# Antibody Fv substitutions against a Marinimicrobia SUI1 domain-containing protein

The target is a SUI1 domain-containing protein from a Marinimicrobia bacterium: MEEIPNREQNLRIHLDRKVGGKVLTVIRGYRGTSERLKELGKYLRSSCSTGGSVKNNEILIQGNFREKVRDLLQTKGYQAKLSGG

The starting Fv, numbered sequentially along each chain: VH: QVQLVQSGAEVKKPGASVKVSCKASGYDINKYLISWVRQAPGQGIEWMGWIIAKYDVANYAQKVQGRVTMTTDRSTSTAYMDLRSLRSDDTAVYYCARAPLFSSGSESPLDRIDVWGQGTTVTVSS VL: DVVMTQSPLSLPVTLGQPASISCRSSQSYDPEYGNTYLNWFQQRPGQSPRRLIYKISNRDSGVPDRFSGSGSGTDFTLKISRVEAEDVGFYYCMQGYLGLLTFGGGTKVEIK

All structures and binding effects here are model predictions, not experimental findings.

## VH S108G and VL L98D

What happens with glycine at VH 108 and aspartate at VL 98?

The mutant outperforms the starting Fv in silico and becomes the working design. In CDR-L3, L98 only grazes target R36, whereas D98 forms a salt bridge with it and hydrogen-bonds to the target N6 backbone. In CDR-H3, G108 gains a backbone hydrogen bond to target Q74. Both changes plausibly help, but they come together and the Fv repositions, so neither takes sole credit.

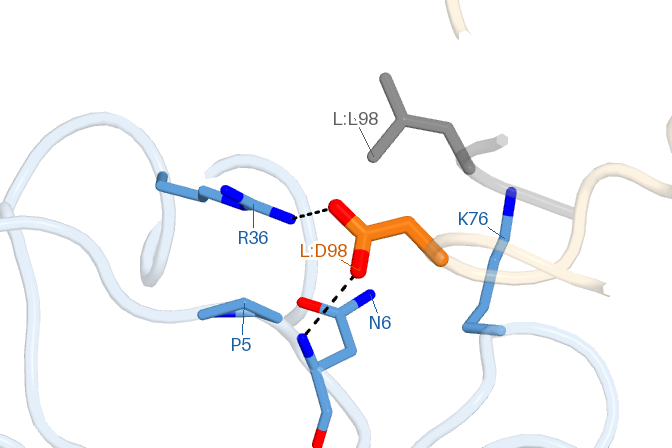
VL L98D near target P5, N6, R36 and K76, with the old side chain gray, the new one orange and target residues blue. Throughout, dashed lines are the polar contacts of just the one model drawn; the text follows the consensus of the predictions, so the two can differ.

## VH Y55W and VL Y33F

How does exchanging these tyrosines for other aromatics go?

The mutant computes about level with the working design and is set aside. In CDR-H2, W55 retains tyrosine's contact with target K68 and hydrogen bond to target D71, and also reaches target E67. VL F33 rests against target E8 as Y33 does, suggesting that this hydroxyl is dispensable.

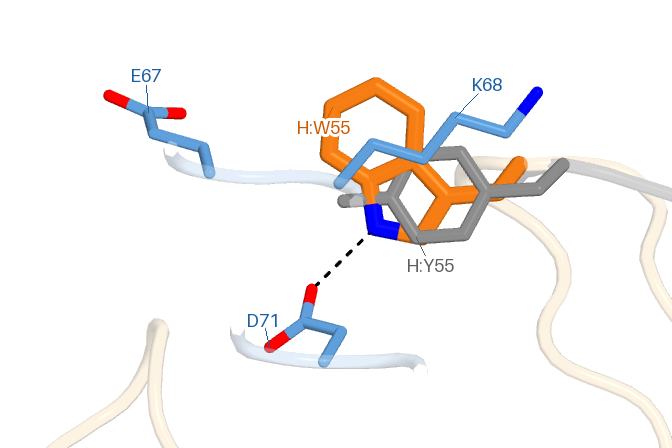
VH Y55W beside target E67, K68 and D71.

## VH L110K, VL G96Q and VL D98T

What comes of combining these substitutions in CDR-H3 and CDR-L3?

In silico the combination underperforms, so it is dropped. VL T98 loses aspartate's salt bridge to target R36 and hydrogen bond to target N6. VH K110 keeps leucine's contact with target T75 and bonds to the target Q74 backbone, but VH S106 and G108 lose their bonds to Q74. VL Q96 hardly engages. The missing carboxylate is a likely contributor, though not isolated here.

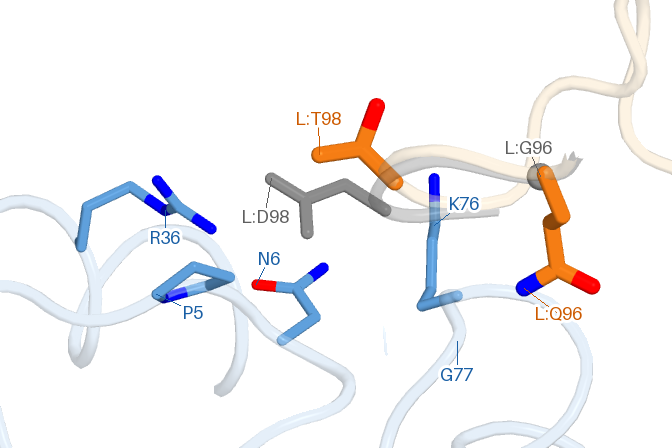
VL D98T and G96Q with target P5, N6, R36, K76 and G77.

## VL N35R

What does arginine do at this CDR-L1 position?

It makes no clear computed difference and is not kept. N35 has a backbone-mediated hydrogen bond with target R7, while R35 merely brushes target R7 and Q79. That bond appears to contribute little.

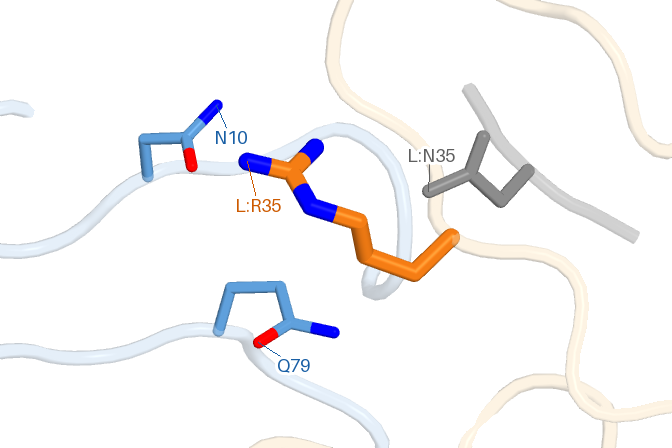
VL N35R with target N10 and Q79.

## VH Y55I, VL T36S and VL G96Y

How does the Fv respond to this set?

It underperforms the working design in silico, and the set is discarded. VH I55 still touches target K68 and D71 but cannot supply the D71 hydrogen bond that tyrosine and tryptophan make. VL positions 36 and 96 lose their faint contact with target R7. The Fv also moves, breaking VH N59's bonds to target Y43 and T75, so the cause may be shared.

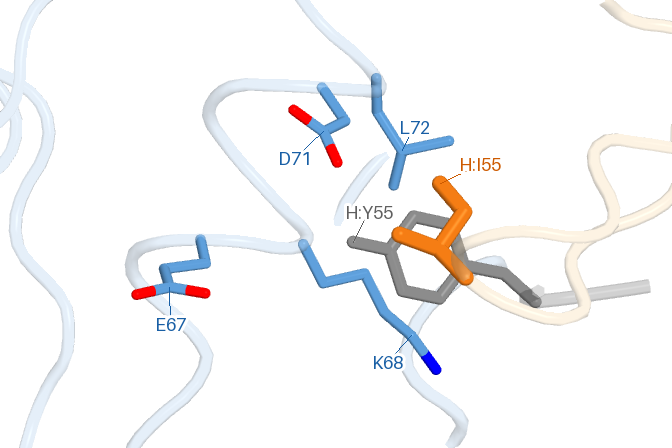
VH Y55I among target E67, K68, D71 and L72.

## VL N35I

What about a branched hydrophobic side chain at VL 35?

The predicted result is essentially unchanged, and asparagine stays. I35 preserves the backbone hydrogen bond with target R7. Since arginine is also tolerated, side-chain identity seems to matter little here.

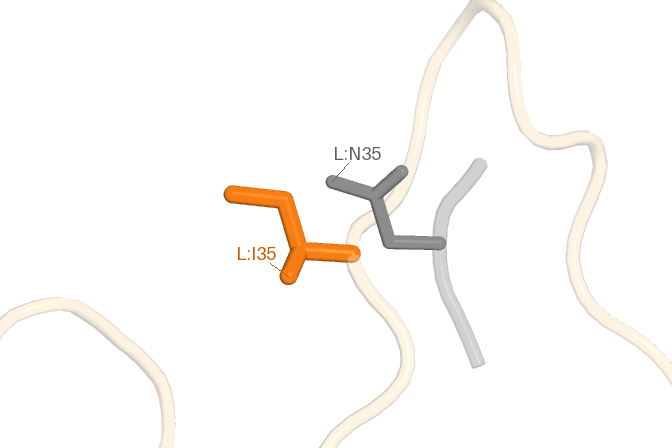
VL N35I, with no target residue near enough to be drawn.

## VL D98Y

How does tyrosine compare with aspartate at VL 98?

Tyrosine underperforms in silico and is rejected. The salt bridge to target R36 and hydrogen bond to target N6 disappear, leaving only glancing contacts with target R7, K76 and G77. This lone substitution shows that the position matters, probably because a compact acid suits the basic patch better than a bulky, neutral ring.

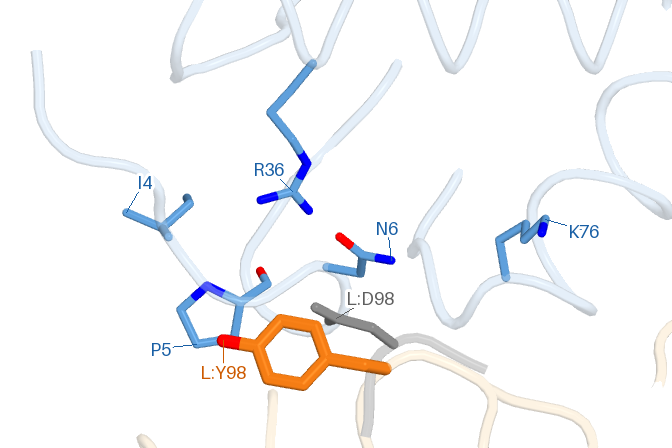
VL D98Y near target I4, P5, N6, R36 and K76.

## VL Y33H

What changes with histidine at VL 33?

Very little in the predictions, so Y33 remains. H33 lies against target E8 just as tyrosine and phenylalanine do, suggesting that any of these rings will serve.

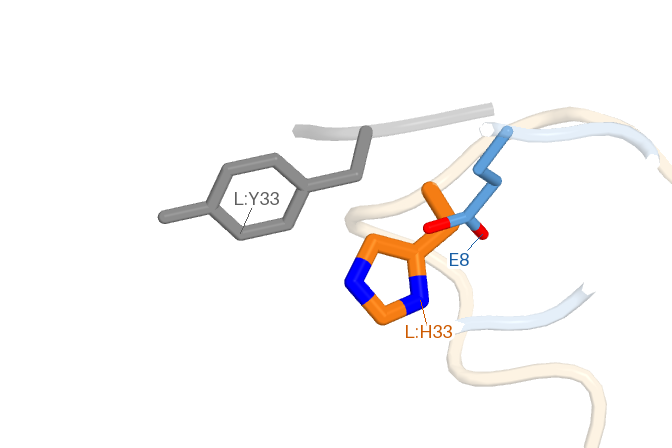
VL Y33H next to target E8.

## VH P100L

What follows when leucine replaces this CDR-H3 proline?

The mutant holds even in silico and is not adopted. P100's backbone hydrogen bond to target Q74 goes, and L100 finds no lasting contact. VL D98 meanwhile gains contacts with target P5 and R7, which may offset the loss.

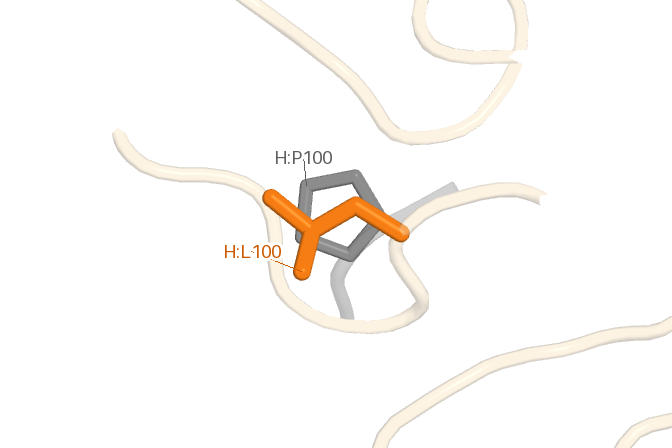
VH P100L, with no target residue close enough to appear.

## VH F102R

How does arginine fare in place of this CDR-H3 phenylalanine?

It outperforms in silico, making this mutant the working design. F102 lies against target R70 and Q74, with backbone hydrogen bonds to target D71 and Q74. R102 gives those up and sits near the like-charged R70. VH P109 does gain contact with target Q74 and T75, but the contacts do not readily explain the improvement.

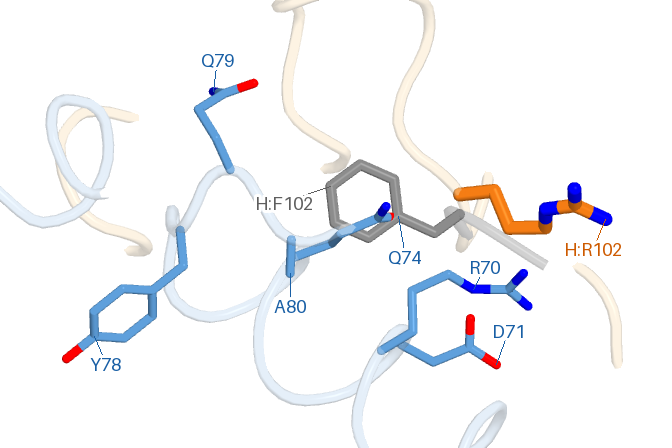
VH F102R with target R70, D71, Q74, Y78, Q79 and A80.

## VL D30Y

What is the effect of removing this CDR-L1 charge?

The computed outcome is much the same, and D30 is retained. Aspartate sits close to the like-charged target E8, whereas Y30 skims target E2 and E8. Any repulsion relieved at this edge is apparently minor.

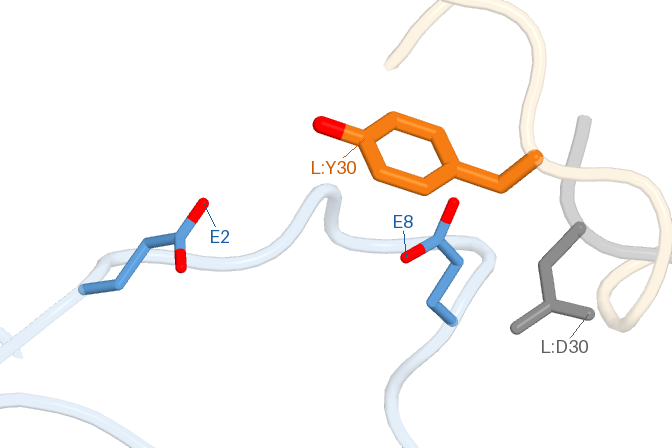
VL D30Y near target E2 and E8.

## VH A99G and VH L101F

What do these neighboring CDR-H3 substitutions do together?

They roughly match the working design in silico and are left out. F101 keeps leucine's contact with target D71 and adds a backbone hydrogen bond with target T75, while VH R102 gains a salt bridge to D71. Position 99 has no stable contact either way. VH P109 loses touch with T75, perhaps cancelling the gains.

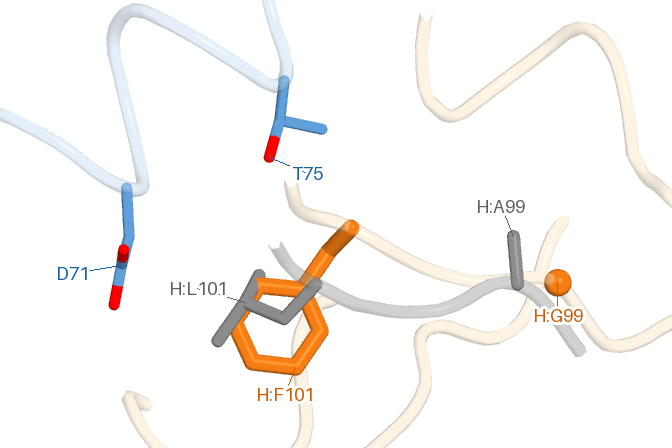
VH L101F and A99G with target D71 and T75.

## VH K54R, VH A99G and VL G34D

Where does this combination leave the Fv?

The mutant underperforms in silico and goes no further. VL D34 makes a salt bridge to target R7 that glycine cannot, but VH P109 leaves target Q74 and T75. VH R54, like lysine, only grazes target D71, and VH G99 stays out of contact. A new salt bridge evidently does not guarantee an overall gain.

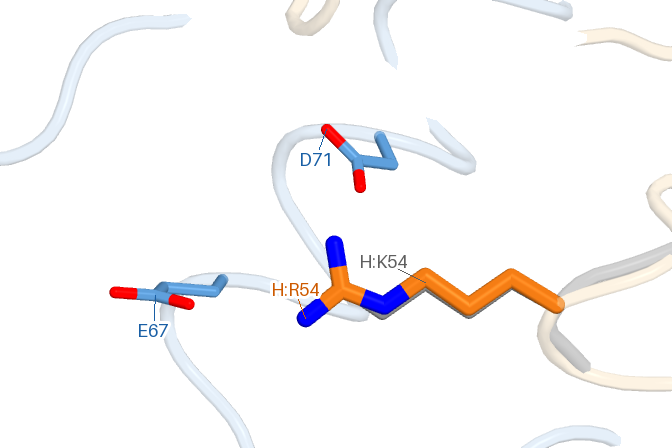
VH K54R near target E67 and D71.

## VH K54R and VH L101F

How do R54 and F101 behave as a pair?

The predictions show no real change, so neither is carried forward from this mutant. R54 loses lysine's slight contact with target D71. F101 again lies against D71 and adds the backbone hydrogen bond with target T75, without a net benefit.

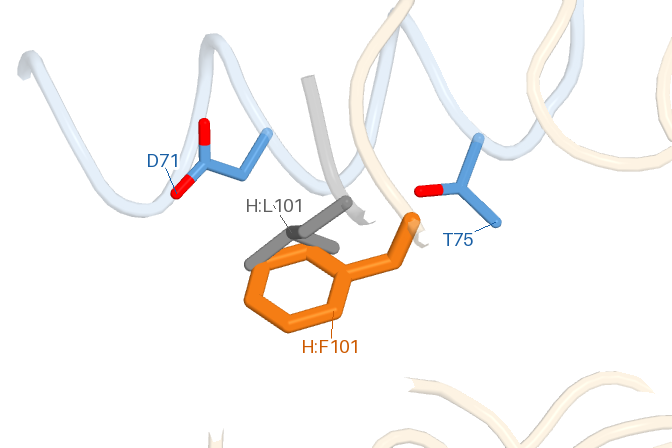
VH L101F beside target D71 and T75.

## VH I52K, VH K54R and VL Y97V

What happens when these CDR-H2 substitutions accompany VL Y97V?

The mutant underperforms by a wide margin in silico and is abandoned. No reliable binding arrangement is predicted, so its contacts cannot be read. In the working design, VH I52 touches target T75 and VL Y97 covers target P5 and R7. Charging the first and shrinking the second could each be damaging.

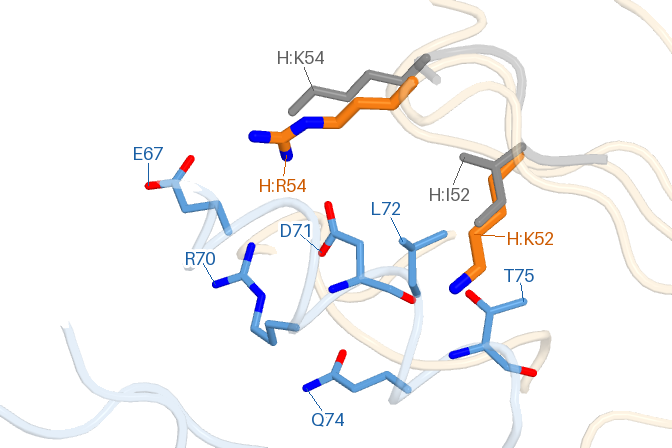
VH I52K and K54R, overlaid on the working design's pose, with target E67, R70, D71, L72, Q74 and T75.

## VH L101F, VH D111T and VL G34D

What results from joining F101 and D34 with threonine at VH 111?

Together they outperform in silico and form the new working design. VH F101 now lies against target T75 as well as D71, and bonds to T75 backbone to backbone. VL D34 forms a salt bridge with target R7, which VH D111 only brushed and T111 leaves alone. As the Fv resettles, VH K54 and R102 both pair with D71. F101 and D34 have each appeared without an overall gain, so the benefit may depend on T111 or on the combination.

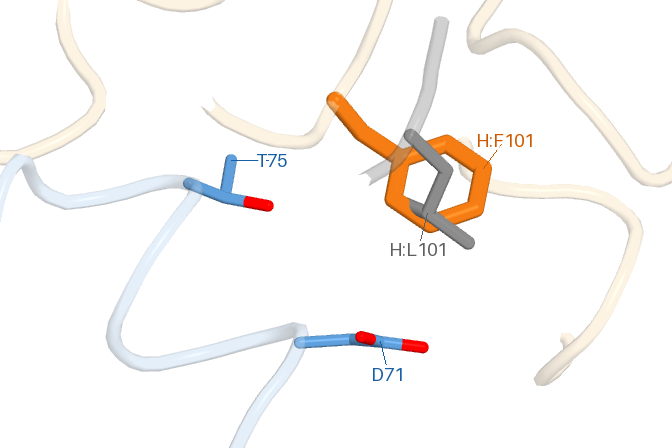
VH L101F against target D71 and T75.

## VH K54R, VH A99G and VL Y37S

How does the updated design take these substitutions?

It underperforms in silico with them, and they are not retained. VH R54 loses lysine's salt bridge to target D71, VL S37 loses a faint contact with target G77, and VH G99 remains out of contact. The Fv shifts, breaking the backbone pairing of VH F101 with target T75 and the bonds from VL D98 to target N6 and R36.

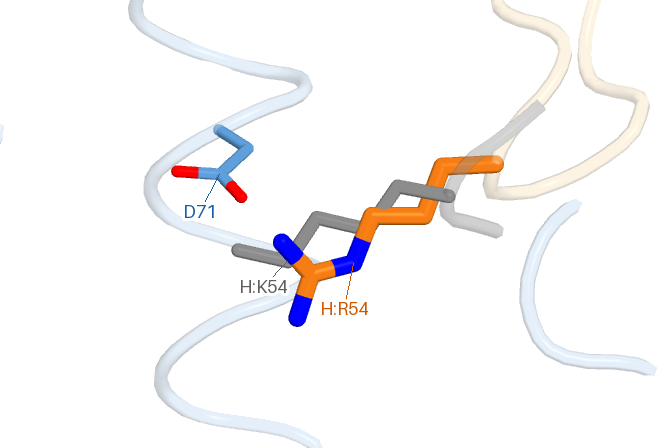
VH K54R with target D71.

## VH K54R and VH A99G

And what does this pair do with VL Y37 left in place?

The mutant underperforms heavily in silico, leaving the working design as it is. The same links to target D71, T75, N6 and R36 break, so those losses do not require VL Y37S. Each substitution was tolerated earlier alongside VH L101F, but every mutant containing both fares worse. Lysine's salt bridge may now matter more, or glycine may loosen CDR-H3. The contacts do not explain why the drop is larger here.

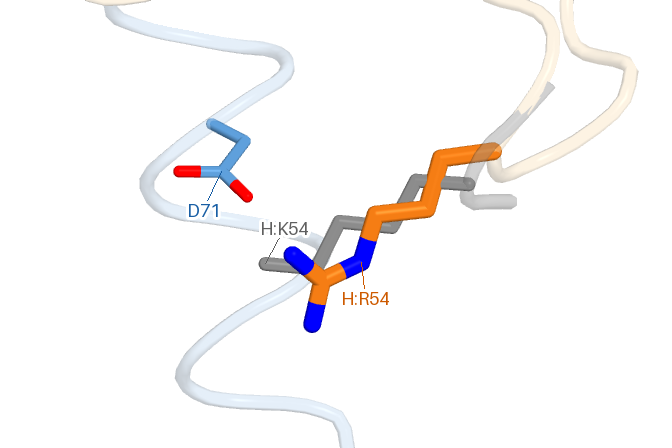
VH K54R and target D71.

## The resulting design and the target's preferences

The best design carries VH L101F, F102R, S108G and D111T with VL G34D and L98D. It far outperforms the starting Fv in silico, with a confidently predicted interface.

Its sequence is: VH: QVQLVQSGAEVKKPGASVKVSCKASGYDINKYLISWVRQAPGQGIEWMGWIIAKYDVANYAQKVQGRVTMTTDRSTSTAYMDLRSLRSDDTAVYYCARAPFRSSGSEGPLTRIDVWGQGTTVTVSS VL: DVVMTQSPLSLPVTLGQPASISCRSSQSYDPEYDNTYLNWFQQRPGQSPRRLIYKISNRDSGVPDRFSGSGSGTDFTLKISRVEAEDVGFYYCMQGYDGLLTFGGGTKVEIK

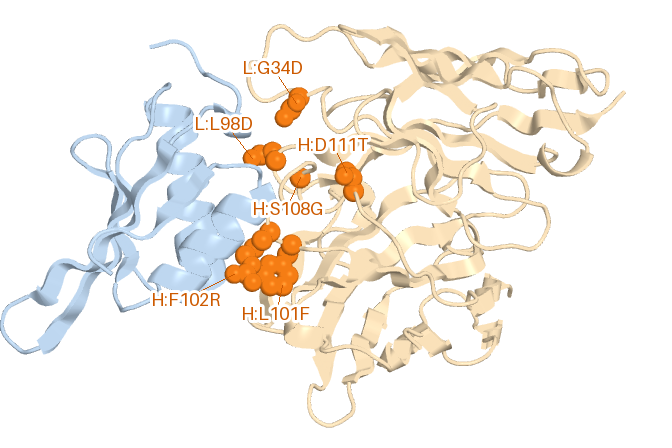
The whole final complex, with the target pale blue, the Fv pale orange and side chains that differ from the start as orange spheres.

What does this target want from a binder?

The predictions favor acidic VL residues facing its basic ones. The best support is for aspartate at VL 98, which ends up bridging target R36 and K76 and hydrogen-bonding to target N6. VL E32 also pairs with R36, and VL D34 with target R7.

Around target D71, they favor complementary charges and a hydrogen-bonding ring: lysine at VH 54, arginine at VH 102, and tyrosine or tryptophan at VH 55. Target T75 is covered by the largely nonpolar VH W50, F101, P109 and L110, with F101 adding backbone pairing.

VL 30, 33 and 35 tolerate the replacements tried but gain nothing from them. The predictions argue against removing the acid at VL 98 and against combining VH K54R with A99G. VH Y55I, VH I52K and VL Y97V also warrant caution, although each was tested only alongside other substitutions.